Side-chain preferences of a nanobody designed against oligo-1,6-glucosidase

A phenylalanine on a β-strand, its ring within reach of both CDR2 and CDR3 of the starting nanobody, marks this site on oligo-1,6-glucosidase from a bioreactor metagenome. All structures and binding changes described here are computed predictions, not measurements.

The target sequence is: MSHYKHLIRLRKAQPVYAEGTFELILKNHPQVFAYLRKSDTKQVLVLTNLSRNPCQVDLPTRVANKKWQLLSTNTADMPAVAKRLQMQPYDAWVFEEIG

The starting nanobody is: QVQLQESGGGLVMTGGSLRLSCAVSGRTLNLYIVAWFRQAPGKEREFVSGMFWIAGFTYSADSVKDRFTISRDKTKNTVYLQMNSLKPEDTAVYYCAAKRLTYDGDYTGPSDFDYWGQGTQVTVSS

Folding the sequences together gives this model.
């Protein structure tokens, strides 16, 4: 039920098409905009800290237990997926599922 | 803060193709959505295609989903709109727009976008 808030708004406001599925996660986190994008062959995890303050992120176990490879980051750090993550202000991380 | 400049508009025959560009300056786009809108004479500005910049997730209006493709070049900080199989009904001024990510946003509504380019005219002739 909770996965598709932005997709539901997009479809209701104006019918739109998106390649693959878009699943919003961490919807109750006050600082983080996060989602999974799934297609037939791969899954991408996006995590962004929208605020000027650092924050802690607790990932759902089903996400944290997968193997991920960093695709993109806006910092020099090399973050890796873990159950608990620390994000600096405005961090934006993109991971691709491997396996 | 964010400056957008469209280019690539022009006159094209029905069935033809055209590629629009939107150069972005003034700020990195990692926390932004960039989208194309269009406005035909006598009509309201309408959503065409959009992209969540950082991961390249794209979404398009159903009316253009099979003909138009939004893309980006991260090194040039540029968003593109590839328009194929053009019809006279596609005639409009095309605008590039940007908004910061929010949970409360309407990602297809023009009133929710903060930054706008000046537009580029596309005219599709019979």
């Amino acid at each position: 039920m909770s996965h598709y808030k932005h997709l539901i708004r997009l479809r209701k406001a104006q019918p739109v098409y998106a390649e693959g599925t878009f699943e919003l996660i961490l919807k109750n986190h006050p600082q983080v905009f996060a989602y999974l994008r799934k297609s037939d062959t791969k899954q991408v995890l996006v995590l962004t800290n929208l605020s000027r303050n650092p924050c802690q992120v607790d990932l759902p176990t089903r996400v944290a237990n997968k193997k991920w490879q960093l695709l993109s980051t806006n910092t020099a750090d090399m973050p890796a997926v873990a159950k608990r993550l620390q994000m600096q202000p405005y961090d934006a991380w993109v991971f691709e599922e491997i396996g | 803060q964010v400056q957008l400049q469209e280019s690539g508009g022009g006159l094209v025959m029905t069935g033809g193709s055209l590629r629009l560009s939107c150069a972005v300056s003034g700020r990195t786009l990692n926390l932004y959505i960039v989208a194309w809108f269009r406005q035909a004479p006598g009509k309201e500005r309408e959503f065409v295609s959009g992209m969540f910049w950082i991961a390249g997730f794209t979404y398009s209006a159903d009316s253009v989903k099979d003909r138009f493709t939004i893309s980006r070049d991260k090194t040039k900080n540029t968003v593109y709109l590839q328009m194929n199989s053009l019809k006279p009904e596609d005639t409009a001024v095309y605008y590039c727009a940007a908004k910061r990510l929010t949970y409360d946003g309407d990602y297809t509504g023009p009133s929710d976008f903060d930054y706008w380019g000046q537009g580029t005219q596309v005219t599709v002739s019979s």

Numbering runs sequentially along each chain, with no antibody scheme, making that phenylalanine the target's Phe33. The binder's Phe52, Leu101 and Tyr103 gather around it, while framework residues lie along the target loop from Gln14 to Tyr17. Each mutant is built on the best design so far, the incumbent, and its swaps are carried forward only if it takes that design's place.

F57Y yields a binder predicted to grip the target less firmly than the starting design. Phe57, in CDR2, rests against the target's Ala18, Phe22 and Arg37, whereas the tyrosine mutant cannot be placed with confidence. The only addition is a hydroxyl, which may lack room or a hydrogen-bond partner here.

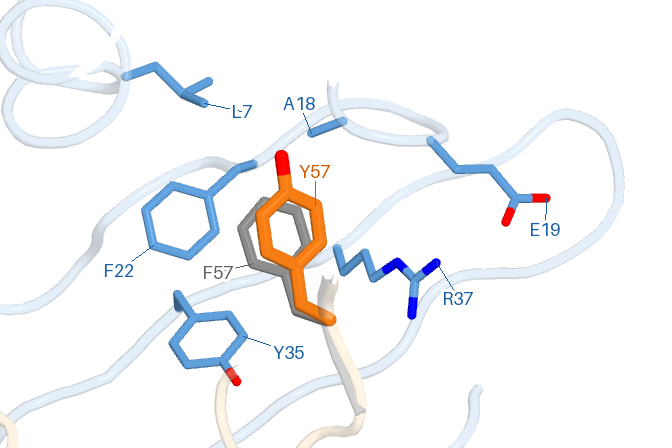
F57Y laid onto the earlier pose, with the old side chain gray, the new one orange, and target residues including Ala18, Phe22 and Arg37 blue. Each close-up shows one of several predicted models, with close polar atoms joined by dashes; the text goes by what most predictions agree on, which may be fewer bonds.

The complex with the F52Y mutant is modelled as less tight than the incumbent's. Phe52 of CDR2 sits in an aromatic cluster formed by the target's Phe22, Phe33 and Tyr35, and no reliable pose emerges after the swap. Burying a polar group among these rings plausibly costs more than it returns.

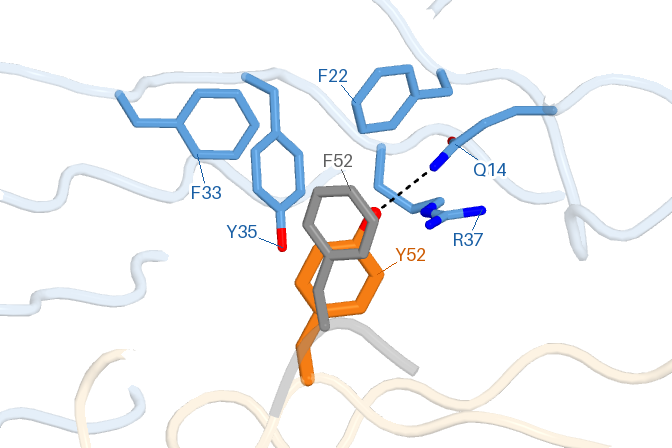
F52Y beside the target's Phe22, Phe33 and Tyr35.

Predicted affinity for I54V+F57N is compromised. In the incumbent, Ile54 of CDR2 covers the target's Ala92 and Val94, and the binder's Phe57 meets Phe22 across the interface. The mutant's placement is uncertain. Both swaps remove nonpolar surface, a likely cause, although their shares cannot be separated.

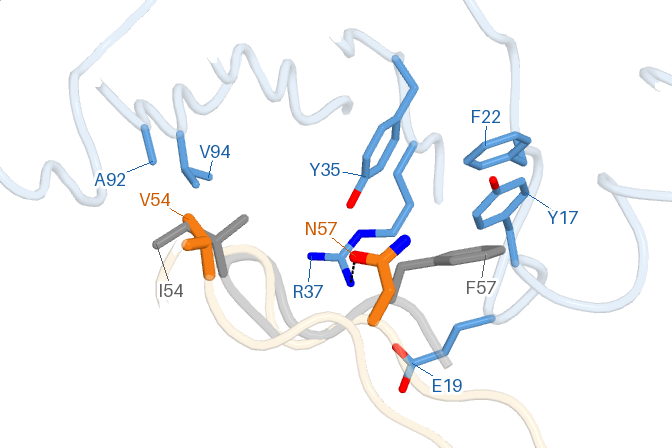
I54V+F57N with the target's Phe22, Arg37, Ala92 and Val94.

With A55M+T58H, binding to the target drops, per the model. Within CDR2, Ala55 touches the target's Val94, while Thr58 only grazes its Tyr17, Ala18 and Glu19. Both replacements are bulkier and either could crowd the interface, but there is no dependable structure in which to check.

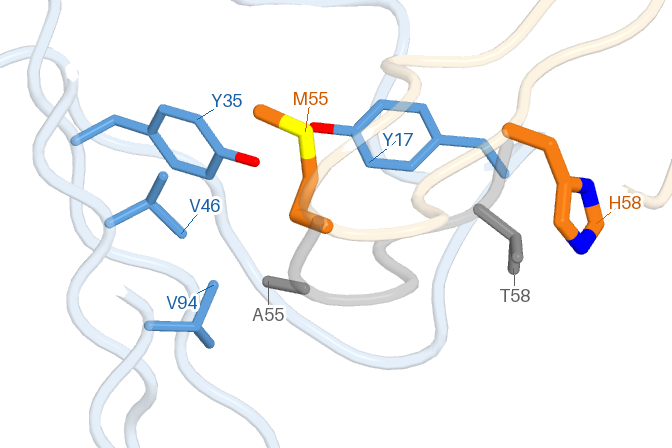
A55M+T58H near the target's Tyr17, Tyr35, Val46 and Val94.

The expectation is that T102S strengthens binding greatly, and this mutant becomes the incumbent. The CDR3 residue merely brushes the target's Phe33, before and after. The change appears next door, where the binder's Tyr103 gains a hydrogen bond to the target backbone at Ile25 and gives up its packing against Val32. Removing threonine's branching methyl group may let the loop seat that tyrosine more favorably.

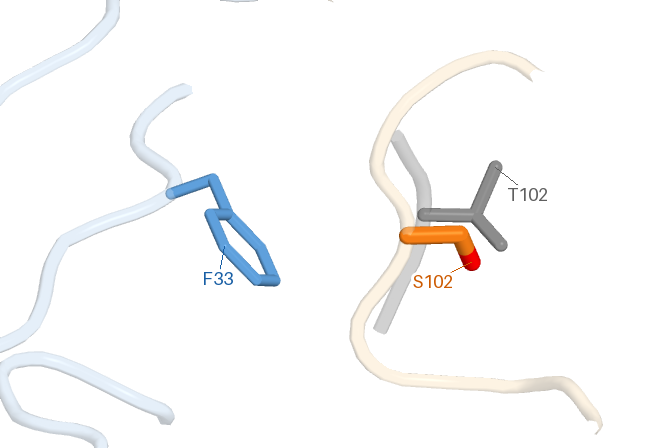
T102S next to the target's Phe33.

Y103F yields a binder expected to hold the target less firmly than the new incumbent. Tyr103 lies against the target's Leu24, Lys27 and Phe33 and hydrogen-bonds to its backbone at Ile25 and Ala34. Phenylalanine makes no such bonds and settles against target residues Pro30 to Phe33 and Leu50. The hydroxyl therefore seems to fix the ring in a way that packing alone does not.

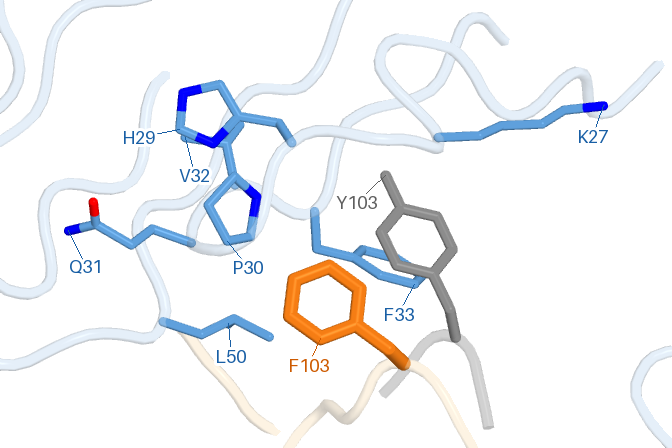
Y103F among the target's Lys27, Pro30, Gln31, Val32, Phe33 and Leu50.

The Y103N complex is also computed to be looser than the incumbent's. Asparagine still contacts the target's Lys27 and Phe33 and bonds to the backbone of its Val32, but loses the links to Leu24, Ile25 and Ala34. A polar group is apparently insufficient without the reach and surface of the ring.

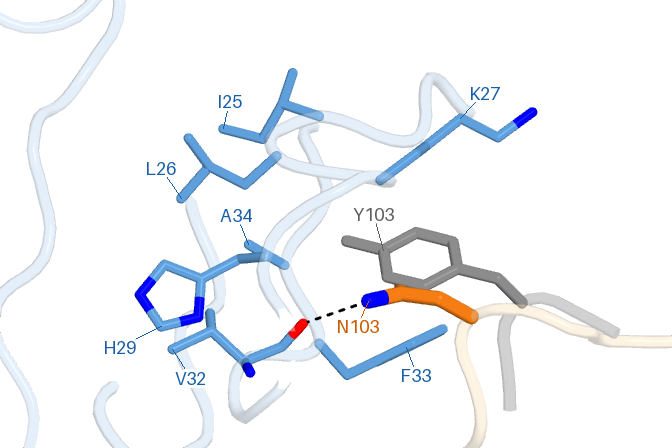
Y103N with the target's Ile25, Lys27, Val32, Phe33 and Ala34.

Modelled affinity for L101I+T108N is severely compromised. In CDR3, Leu101 lies across the target's Phe33 and Leu50, while Thr108 skims its Leu10, Gln14 and Val16. The mutant has no trustworthy pose. Branching closer to the backbone could spoil the fit at position 101, the more engaged of the two, but the pairing leaves that unproven.

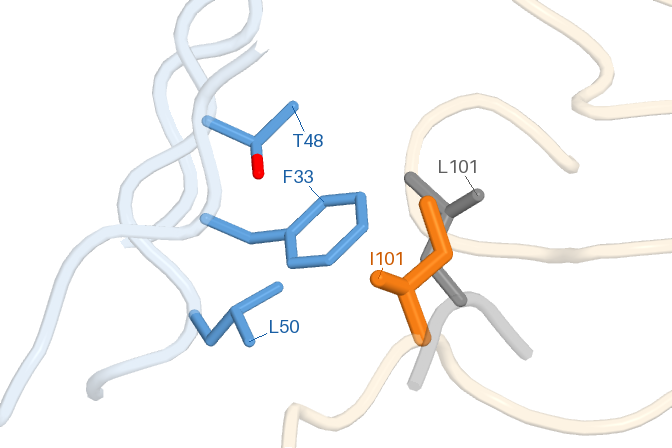
L101I against the target's Phe33, Thr48 and Leu50.

When F57W+R100K is tried, predicted binding falls. Tryptophan keeps the contacts of Phe57 with the target's Ala18, Phe22 and Arg37, and touches its Leu7 in place of Ile8. In CDR3, Arg100 hydrogen-bonds to the backbone of the target's Leu50, whereas lysine finds no lasting partner. That lost bond is a reasonable explanation, though the larger ring may also contribute.

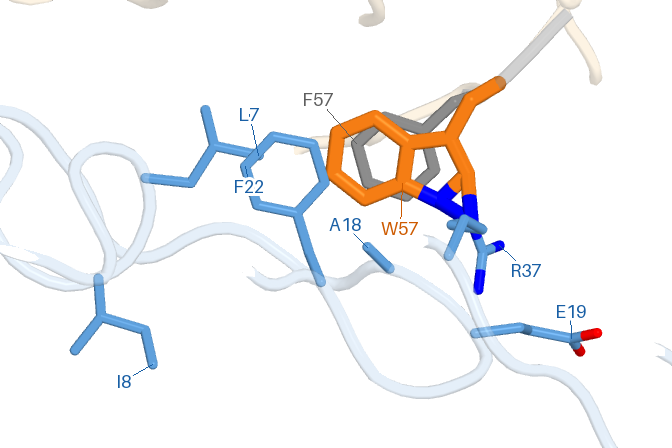
F57W surrounded by the target's Leu7, Ile8, Ala18, Phe22 and Arg37.

F57D is expected to weaken binding. Aspartate stays against the target's Phe22, forms a salt bridge with its Arg37 and hydrogen-bonds to its Tyr35, but leaves Ile8 and Ala18. The pose also shifts: the binder's Ser60 and Lys65 lose their hold on the target's Tyr17, and the binder's Tyr107 no longer packs against the target's Leu10. An attractive local charge pair seems not to repay these wider losses.

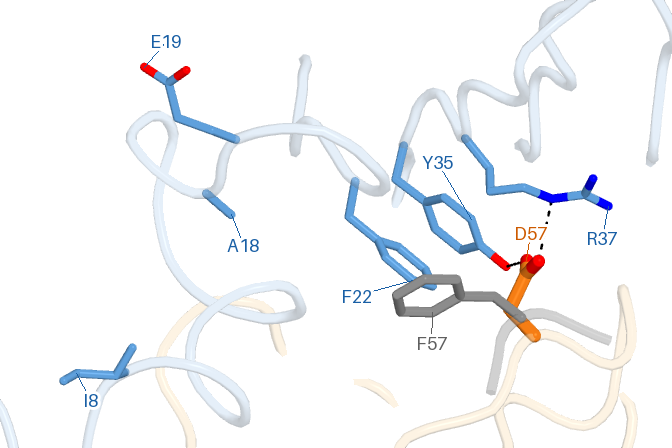
F57D with the target's Ala18, Phe22, Tyr35 and Arg37.

L31D+L101I yields a binder with a far weaker predicted grip than the incumbent. Leu31, in CDR1, occupies a patch made by the target's Thr48, Leu50 and Tyr90, adjoining the Phe33 and Leu50 surface under the binder's Leu101. No convincing arrangement is found for the mutant. A charge on this largely nonpolar patch is probably costly, but the isoleucine may share the blame.

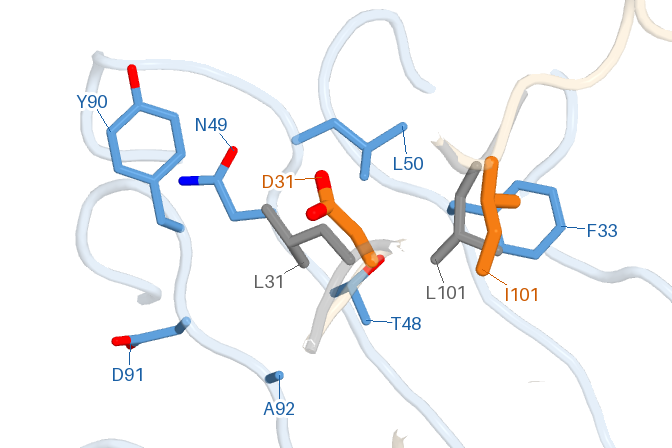
L31D+L101I laid onto the earlier pose, with the target's Phe33, Thr48, Leu50 and Tyr90.

The A55P complex is predicted to be much less tight than the incumbent's. Ala55 normally sits against the target's Val94, and with proline the binding geometry is unresolved. Proline restricts the backbone and removes its amide hydrogen, so it may distort the CDR2 turn that presents Phe52, Ile54 and Phe57.

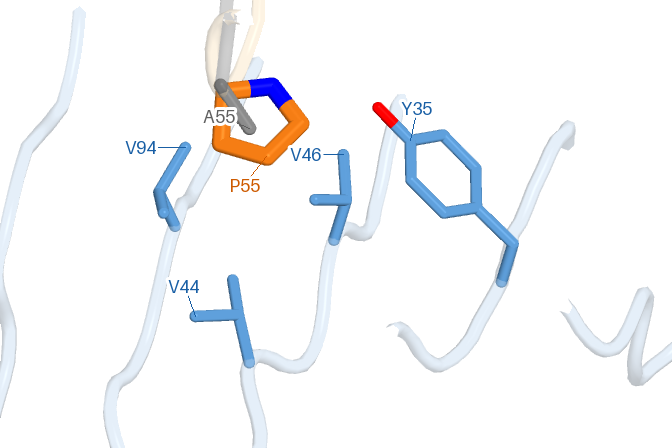
A55P laid onto the earlier pose, near the target's Tyr35, Val44, Val46 and Val94.

Computed affinity for F57D+S102F is heavily compromised. The swaps replace the ring that meets the target's Ile8, Ala18, Phe22 and Arg37, and add a bulky one where serine lightly touches its Phe33. The mutant cannot be positioned reliably. Since F57D alone does less harm, phenylalanine at 102 appears to add a penalty, perhaps by crowding CDR3.

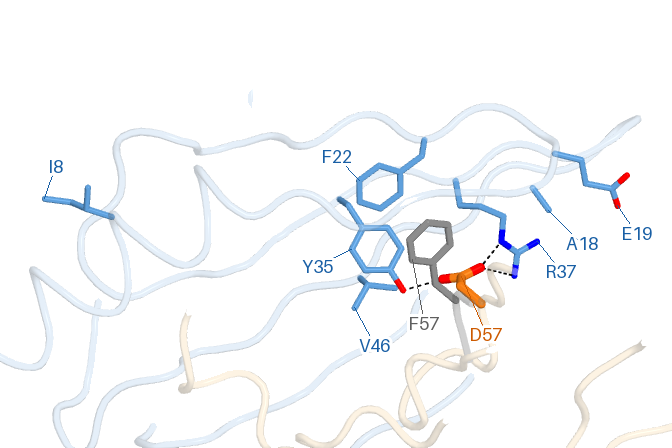
The F57D swap of this pair, with the target's Ile8, Ala18, Phe22, Tyr35 and Arg37.

With K99R+G105D, binding rises, per the model, and both CDR3 swaps join T102S in the incumbent. Position 99 has no persistent target contact as lysine or arginine. Asp105 just reaches the target's Arg9 and Leu10, where glycine has no stable contact. Elsewhere, framework Phe47 gains a backbone hydrogen bond to the target's Gln14, and the binder's Tyr107 loses its packing with the target's Leu10. Charge attraction or altered loop shape might help, but neither swap can be credited alone.

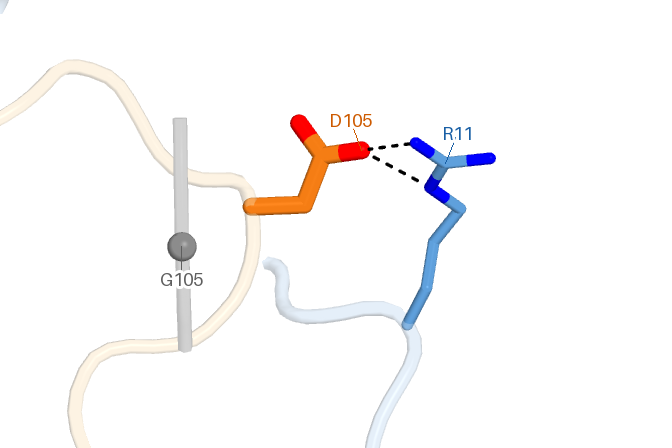
G105D with the old binder laid onto the new pose, beside the target's Arg11.

The prediction is that L101I+S102A weakens binding sharply. In this incumbent, Leu101 contacts the target's Phe33, Thr48 and Leu50, with the binder's Ser102 at the edge of Phe33, and the mutant finds no well-defined pose. Every mutant containing L101I fares much worse, which casts suspicion on isoleucine, although it is never tested alone and losing the serine hydroxyl may matter too.

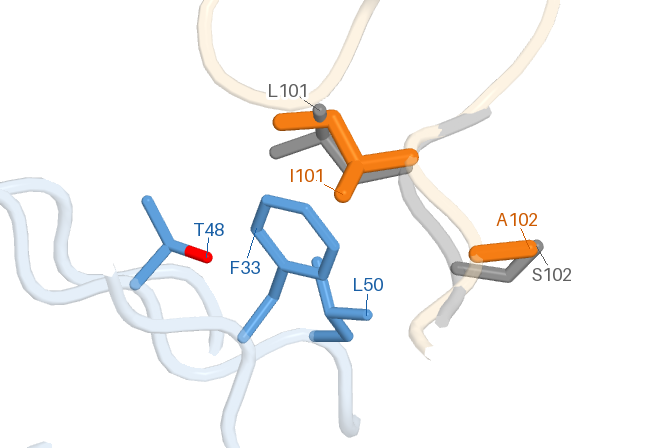
L101I+S102A laid onto the earlier pose, with the target's Phe33, Thr48 and Leu50.

W53L+G56D yields a binder predicted to grip more firmly, and it becomes the incumbent. Neither CDR2 position engages the target consistently, before or after, so direct contacts do not explain the gain. The binder's Thr28, Ile54 and Tyr103 acquire packing against the target's Tyr90, Val46 and Val32, respectively, while its Leu101 lets go of the target's Thr48. The pair may act by adjusting how the loops sit.

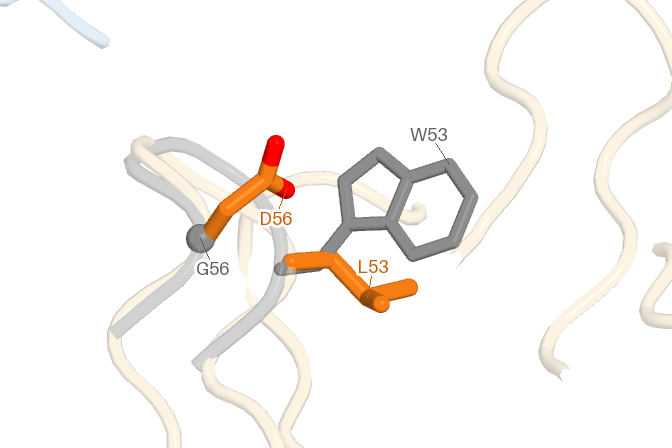
W53L+G56D, with no target residue near enough to be drawn.

The complex with Y103L+Y107W is modelled as less tight than this incumbent's. Tyr103 now hydrogen-bonds to the target backbone at Ile25, Leu26, Val32 and Ala34, while leucine offers only packing against the target's Pro30, Gln31, Phe33 and Leu50. Further along CDR3, Trp107 covers the target's Leu10, Phe22, Leu24 and Phe33, where tyrosine only grazes the last two. This added surface apparently cannot offset the missing bonds and the losses in CDR1, where Thr28 parts from the target's Tyr90 and Leu31 from the target's Leu50.

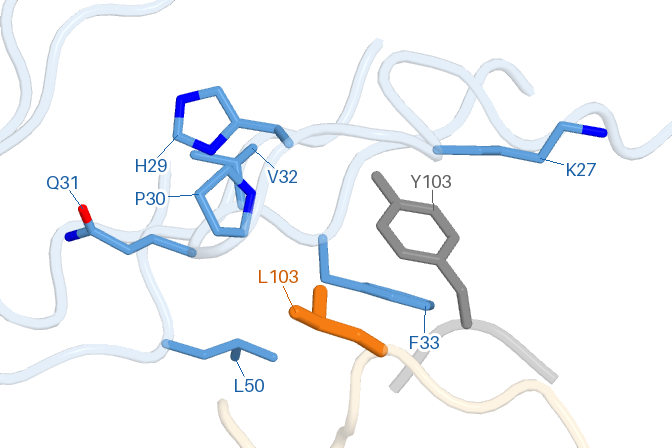
Y103L among the target's Lys27, Pro30, Gln31, Phe33 and Leu50.

Predicted affinity for L101K is badly compromised. Leucine's seat on the target's Phe33 and Leu50 gives way to a complex with no dependable geometry. This single swap shows that position 101 matters in itself, probably because a charged amine is poorly accommodated between nonpolar side chains.

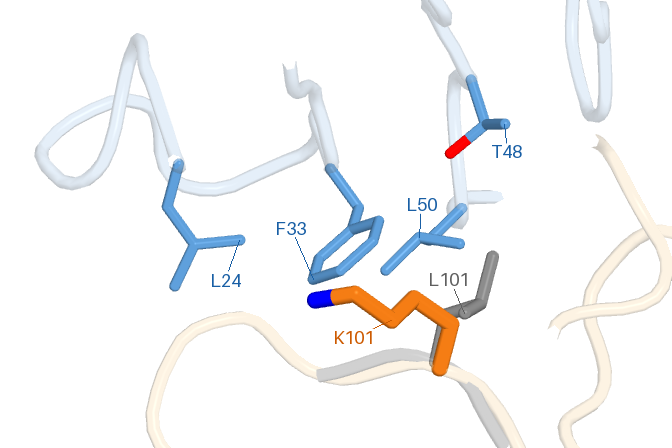
L101K laid onto the earlier pose, with the target's Leu24, Phe33, Thr48 and Leu50.

When L31N is tried, computed binding drops steeply. Leu31 nestles against the target's Thr48, Leu50 and Tyr90, whereas the asparagine mutant cannot be placed with any assurance. The side chains are of broadly similar shape, which suggests that this patch needs hydrophobic character and disfavors even an uncharged polar group.

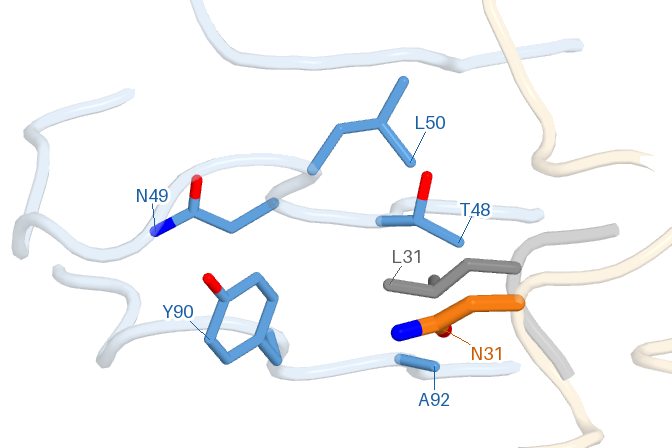
L31N facing the target's Thr48, Leu50 and Tyr90.

The best design overall carries W53L+G56D+K99R+T102S+G105D. Its interface is modelled with confidence, and it is predicted to bind far better than the starting nanobody.

Its sequence is: QVQLQESGGGLVMTGGSLRLSCAVSGRTLNLYIVAWFRQAPGKEREFVSGMFLIADFTYSADSVKDRFTISRDKTKNTVYLQMNSLKPEDTAVYYCAARRLSYDDDYTGPSDFDYWGQGTQVTVSS

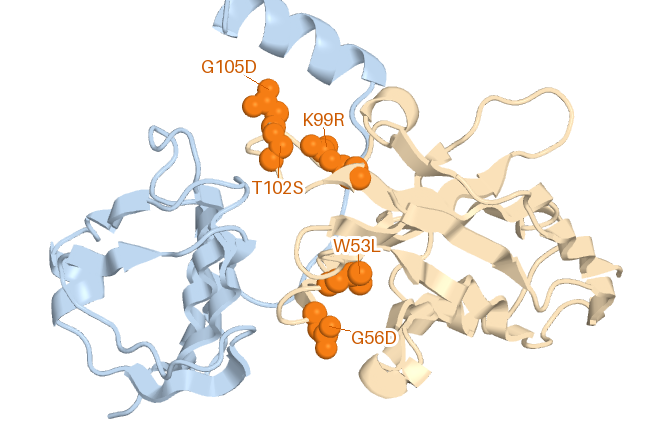
The whole final complex, with the target pale blue, the binder pale orange and the side chains that differ from the start as orange spheres.

The predictions favor a binder that covers the target's strands with closely fitted nonpolar side chains. These are leucine at 31 for the target's Thr48, Leu50 and Tyr90, leucine at 101 for its Phe33 and Leu50, and phenylalanines at 52 and 57 around its Phe22, with the binder's Ile54 and small Ala55 over the target's Val94. The favored polar contacts mostly address the target backbone. Tyrosine at 103 supplies both a ring and a hydroxyl, arginine at 100 reaches the target's Leu50, and framework Ser60 and Asp62 pair with the target's Tyr17 and Pro15.

The predicted gains come from positions with little or no direct contact: a small serine at 102, and the pairs K99R+G105D and W53L+G56D. The models argue against polar or charged residues in place of the contact leucines, hydroxyls on the CDR2 phenylalanines, aspartate at 57, proline at 55 and replacement of Tyr103, and less conclusively against isoleucine at 101 and bulk at 102. On this surface they favor keeping the main contact residues and varying their neighbors.